A nanobody against the heat shock protein HSP20

The surface this nanobody covers is a mostly hydrophobic patch of strands and an adjoining loop, with a tryptophan at the center of many contacts. It belongs to HSP20 from Syntrophoarchaeum, and the sequence shown may be just one domain.

Target: MVDLPEEVFTTPPRDPIVDLFLADGEIHVTCELLGVDEESIHVCVKERTLVIHATGGMDIHTREIWLPVPVETDEIKKHYKNGVLEIILKQRSS

Starting nanobody: QVQLQESGGGLVQAGGSLRLSCAASGNILSTSNNGWYRQAPGKEREFVAAIDIGGILVYADSVKGRFTISRDNAKNTVYLQMNSLKPEDTAVYYCASGNNEYWGQGTQVTVSS

Numbering runs sequentially along each chain rather than following an antibody scheme. All structures and outcomes here are computed, not measured, and real binding could differ.

At the start, the binder's N33, A50, D52 and N99 surround target W66. Binder F47, I56 and V58 cover target V18, L20, L22, P68 and V69, while the backbones of binder Y59 and D61 hydrogen-bond to that of target L22. Every substitution is made in the binder, on the best design so far.

Trial 1. Q: What does Y59->G + N99->Y do? A: The pair is predicted to diminish binding sharply. Y59 in CDR2 pairs its backbone with target L22, and N99 in CDR3 hydrogen-bonds to target W66. Glycine may loosen the first contact and tyrosine may crowd the second, but no reliable pose emerges to confirm either.

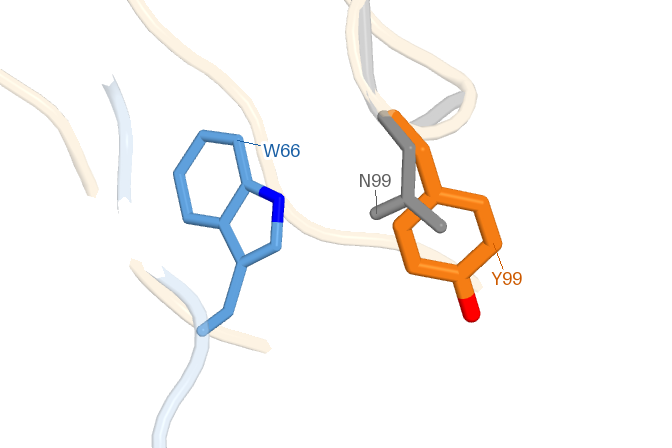
N99->Y laid onto the earlier pose near target W66, with the old side chain gray, the new one orange and the target blue. These views use one predicted model apiece and draw its polar contacts as dashes; the text counts only contacts that most of the models share.

Trial 2. Q: How does I56->L + N100->S fare? A: It is expected to enhance affinity greatly, and both substitutions are kept. In CDR3, N100 only grazes the target, whereas S100 hydrogen-bonds to target R48, and binder N99 now engages R48 too. In CDR2, L56 touches target V18 more lightly than I56 does, so the gain probably comes from the shorter serine letting CDR3 settle against R48.

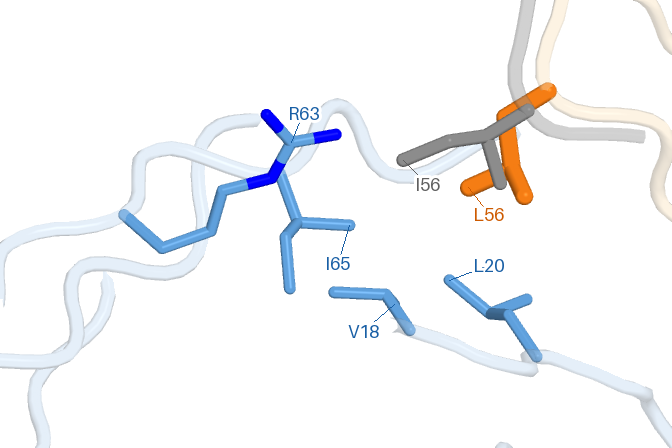
I56->L beside target V18, L20, R63 and I65.

Trial 3. Q: What comes of N33->F + V58->L? A: The modelled interaction gets much weaker. N33 in CDR1 rests against target W66, and V58 in CDR2 against target L20. A phenyl ring might not fit beside the tryptophan, but without a dependable pose neither substitution can be singled out.

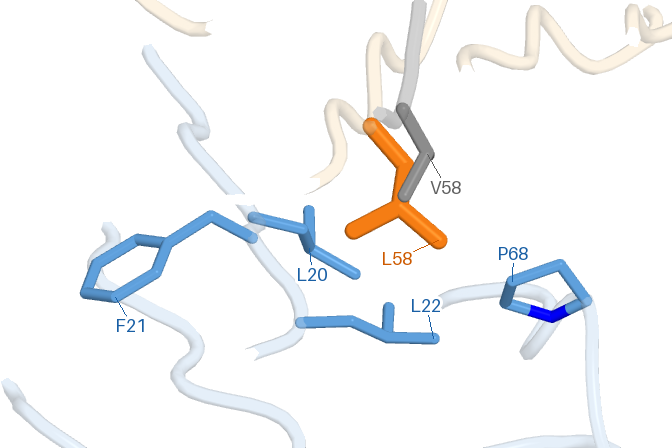
V58->L with target L20, F21, L22 and P68.

Trial 4. Q: And L56->P + L57->V? A: This is predicted to be very damaging, with no convincing placement on the target. The two leucines only brush target V18, I65 and L20, so their contacts explain little. Proline restricts the backbone and removes its NH, which could distort CDR2.

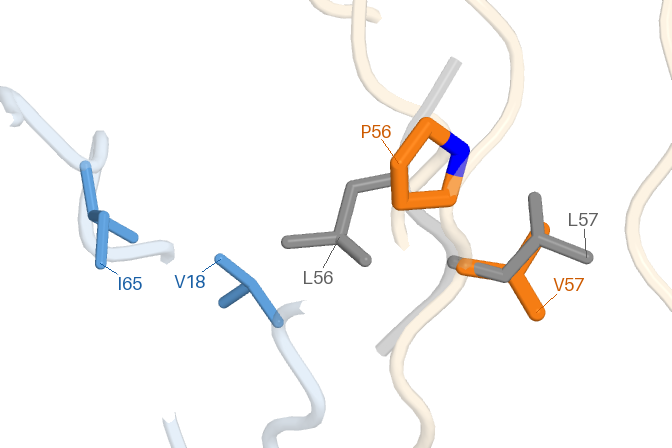
L56->P + L57->V near target V18 and I65.

Trial 5. Q: What happens in CDR3 with N99->Y + S100->E? A: Affinity is expected to fall steeply. The original pair holds target R48 and W66 through hydrogen bonds. Glutamate could in principle form a salt bridge with the arginine, but no trustworthy complex forms, perhaps because the bulky tyrosine displaces the loop.

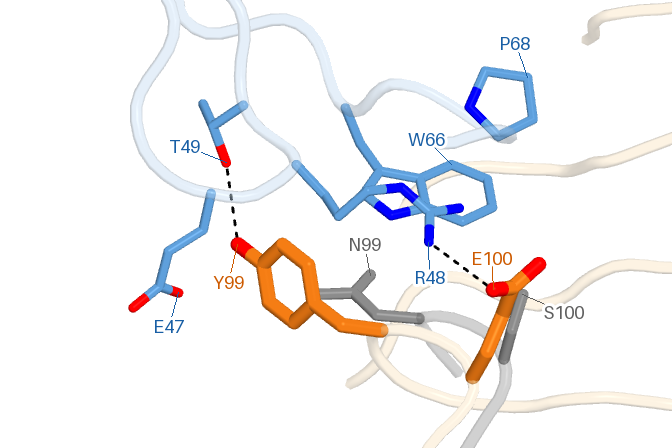
N99->Y + S100->E among target E47, R48, W66 and P68.

Trial 6. Q: What is the effect of A50->S + D52->P? A: Predicted binding drops drastically, and the pose becomes uncertain. Both original residues lie against target W66. Serine brings a hydroxyl to a nonpolar contact and proline constrains CDR2, so either might disturb the tryptophan's seat.

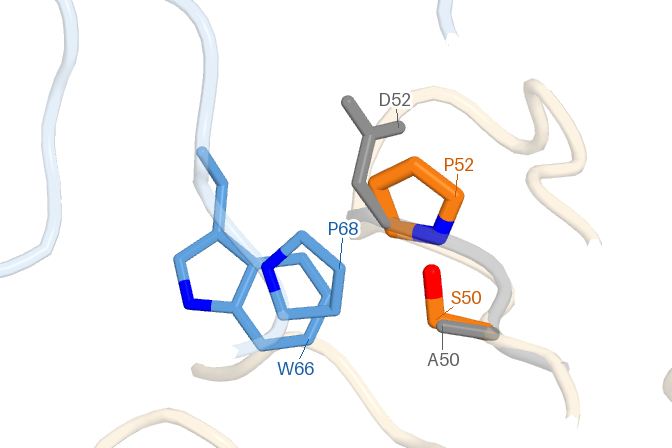
A50->S + D52->P laid onto the earlier pose, by target W66 and P68.

Trial 7. Q: How about D52->S + Y59->G? A: The modelled interaction weakens severely, leaving no credible pose. Serine offers target W66 less surface than aspartate does. Glycine can still form backbone hydrogen bonds, but its flexibility may undermine the pairing with target L22.

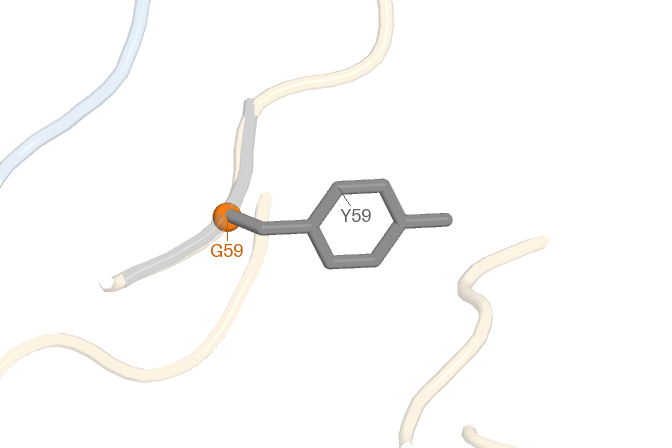
Y59->G laid onto the earlier pose, with no target residue close enough to draw.

Trial 8. Q: What follows from N33->K + N99->W + S100->Y? A: Together they are expected to reduce affinity greatly. Three compact polar residues that contact target W66 and R48 give way to two aromatics and a lysine. Crowding, or repulsion between the lysine and R48, is conceivable, though the structure is too uncertain to tell.

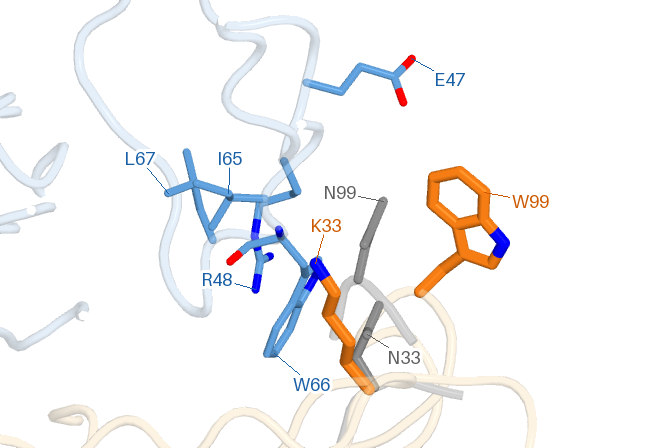
N99->W + N33->K laid onto the earlier pose, near target E47, R48 and W66.

Trial 9. Q: What does N33->Y + N99->W bring? A: A large loss of binding is predicted, again without a reliable pose. Both asparagines touch target W66. Aromatic rings can stack on tryptophan, but they need room and the right angle, which this spot may not offer.

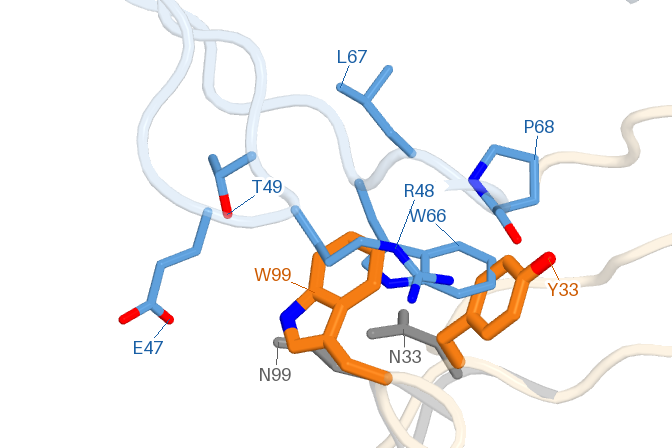
N99->W + N33->Y laid onto the earlier pose, around target R48, W66 and P68.

Trial 10. Q: How does CDR2 respond to D52->E + L56->M? A: The pair is expected to reduce affinity. E52 still meets target W66, and M56 sits more firmly on target V18. However, binder Y59 loses its backbone bond to target L22, and binder D61 trades target A23 for F21. The longer side chains may nudge the backbone pairing out of line.

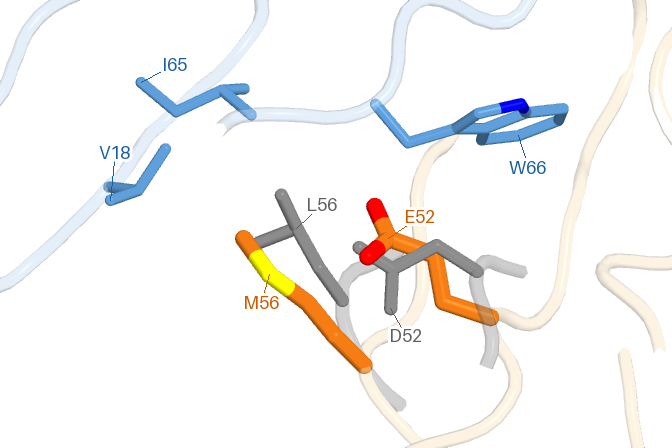
L56->M + D52->E against target V18, I65 and W66.

Trial 11. Q: What results from N34->S + V58->M? A: This is predicted to be advantageous, and both carry forward. V58 reaches only target L20, while the longer, flexible M58 spans L20, W66 and P68, plausibly filling the hydrophobic space between them. In CDR1, S34 skims target W66 where N34 has no steady contact. Binder K64 also gains a salt bridge to target D19.

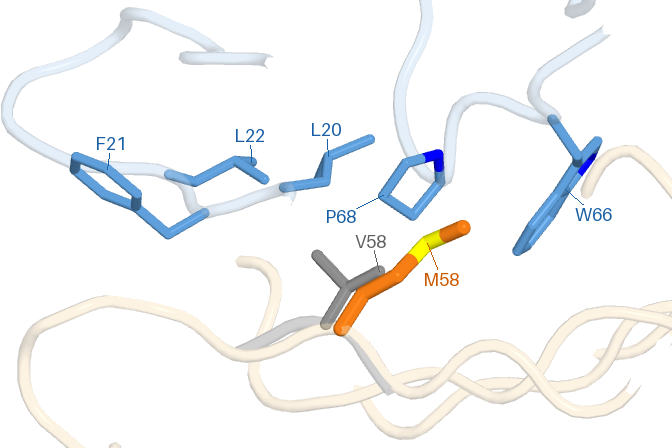
V58->M among target L20, F21, L22, W66 and P68.

Trial 12. Q: What about I28->T + Y59->R + S100->Q? A: The trio is predicted to boost binding and joins the best design so far. R59 keeps the backbone bond to target L22, adds a hydrogen bond to the backbone of target L20, and takes over the salt bridge with target D19 from binder K64. Q100 preserves the bond to target R48, and position 28 has no steady contact either way. Arginine is the likeliest contributor, though it is not tested alone.

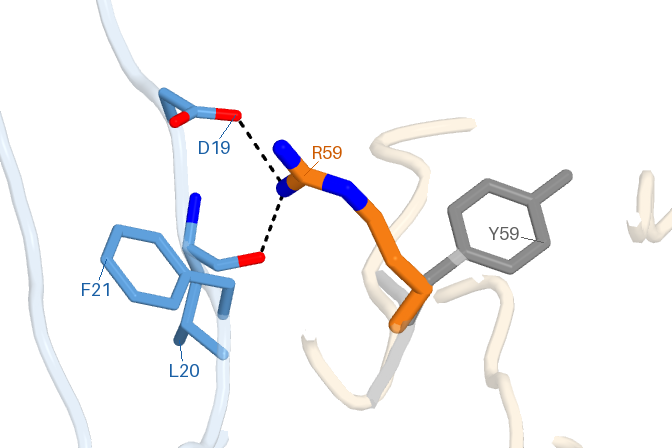
Y59->R beside target D19, L20 and F21.

Trial 13. Q: Where does N33->D + N99->T lead? A: The modelled interaction becomes far weaker. D33 stays on target W66 and T99 on target R48, but position 99 loses its hydrogen bond to W66, and binder R59 loses its bond to target L20. Threonine may lack the necessary reach, and a new charge beside the tryptophan may add a cost.

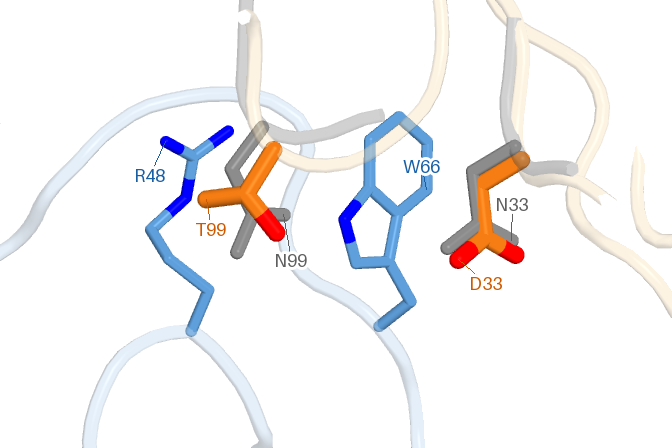
N99->T + N33->D with target R48 and W66.

Trial 14. Q: What do D52->E + M58->Q + R59->K do? A: They are predicted to be highly damaging, and the binder shifts. E52 remains on target W66. Q58 hydrogen-bonds to that residue's backbone and keeps target P68, but leaves target L20. K59 loses the salt bridge and both hydrogen bonds of R59, suggesting that positive charge alone is not enough.

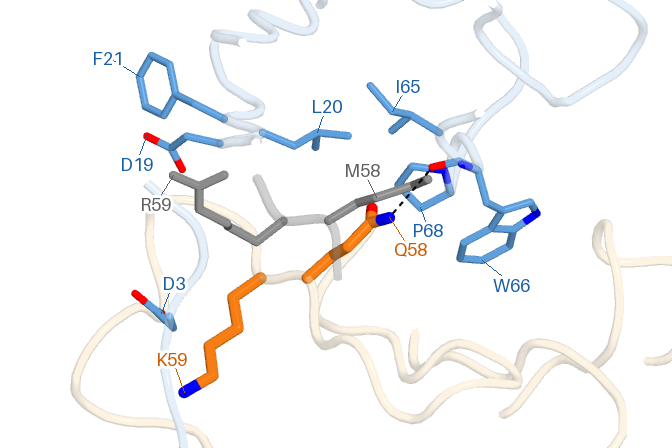
M58->Q + R59->K near target D19, L20, W66 and P68.

Trial 15. Q: How does D52->G + L57->F + N99->W turn out? A: Expected affinity falls dramatically, and no dependable pose remains. Glycine removes a side chain from target W66, phenylalanine enlarges a residue that only grazes target L20, and tryptophan replaces the asparagine linking target W66 and R48. Their effects cannot be separated.

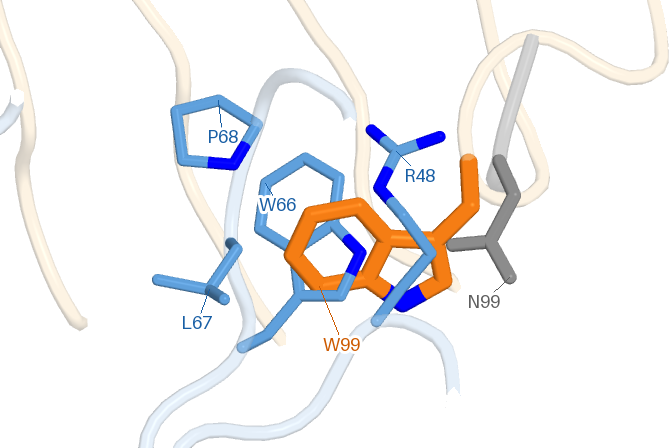
N99->W laid onto the earlier pose, by target R48, W66 and P68.

Trial 16. Q: What is the outcome of D52->T + M58->F? A: Binding is predicted to diminish greatly. T52 stays against target W66, and F58 adds target I65 to methionine's contacts. Yet binder L56 slides from target V18 to I17 and L20, and binder R59 loses its bond to the L20 backbone. The rigid ring or the branched threonine may push CDR2 out of place.

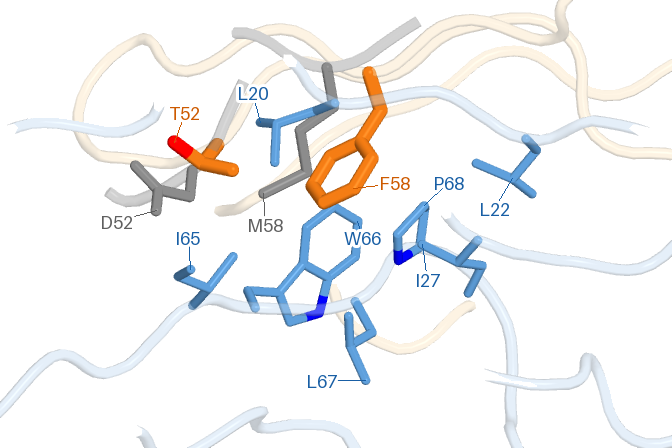
M58->F + D52->T among target L20, I65, W66 and P68.

The best design overall comes from trial 12. It carries I28->T + N34->S + I56->L + V58->M + Y59->R + N100->Q, has a confidently modelled interface, and is predicted to bind far more strongly than the start.

Final nanobody: QVQLQESGGGLVQAGGSLRLSCAASGNTLSTSNSGWYRQAPGKEREFVAAIDIGGLLMRADSVKGRFTISRDNAKNTVYLQMNSLKPEDTAVYYCASGNQEYWGQGTQVTVSS

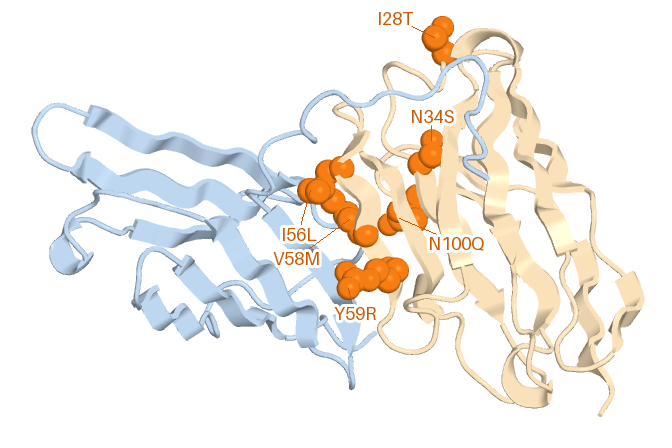
The final complex, with the target pale blue, the binder pale orange and side chains that differ from the start as orange spheres.

So what does this target want? Around target W66, the predictions favor compact binder residues: N33, A50, D52 and the hydrogen-bonding N99. Every variant changing one of them has weaker predicted binding, although none is changed alone.

On the hydrophobic patch, they favor flexible methionine at binder position 58, with leucine at 56 covering target V18. The untested framework residues F47 and Y37 supply packing around target P68 and a hydrogen bond to its backbone. At the edges, the predictions favor arginine at 59 for target D19 and L20, intact backbone bonds from 59 and 61 to target L22, and a neutral polar serine or glutamine at 100 for target R48.

The choices to avoid, judging by these combined substitutions, are aromatics at binder positions 33 and 99, proline or glycine at CDR2 contact positions, and a polar or rigid aromatic side chain at 58.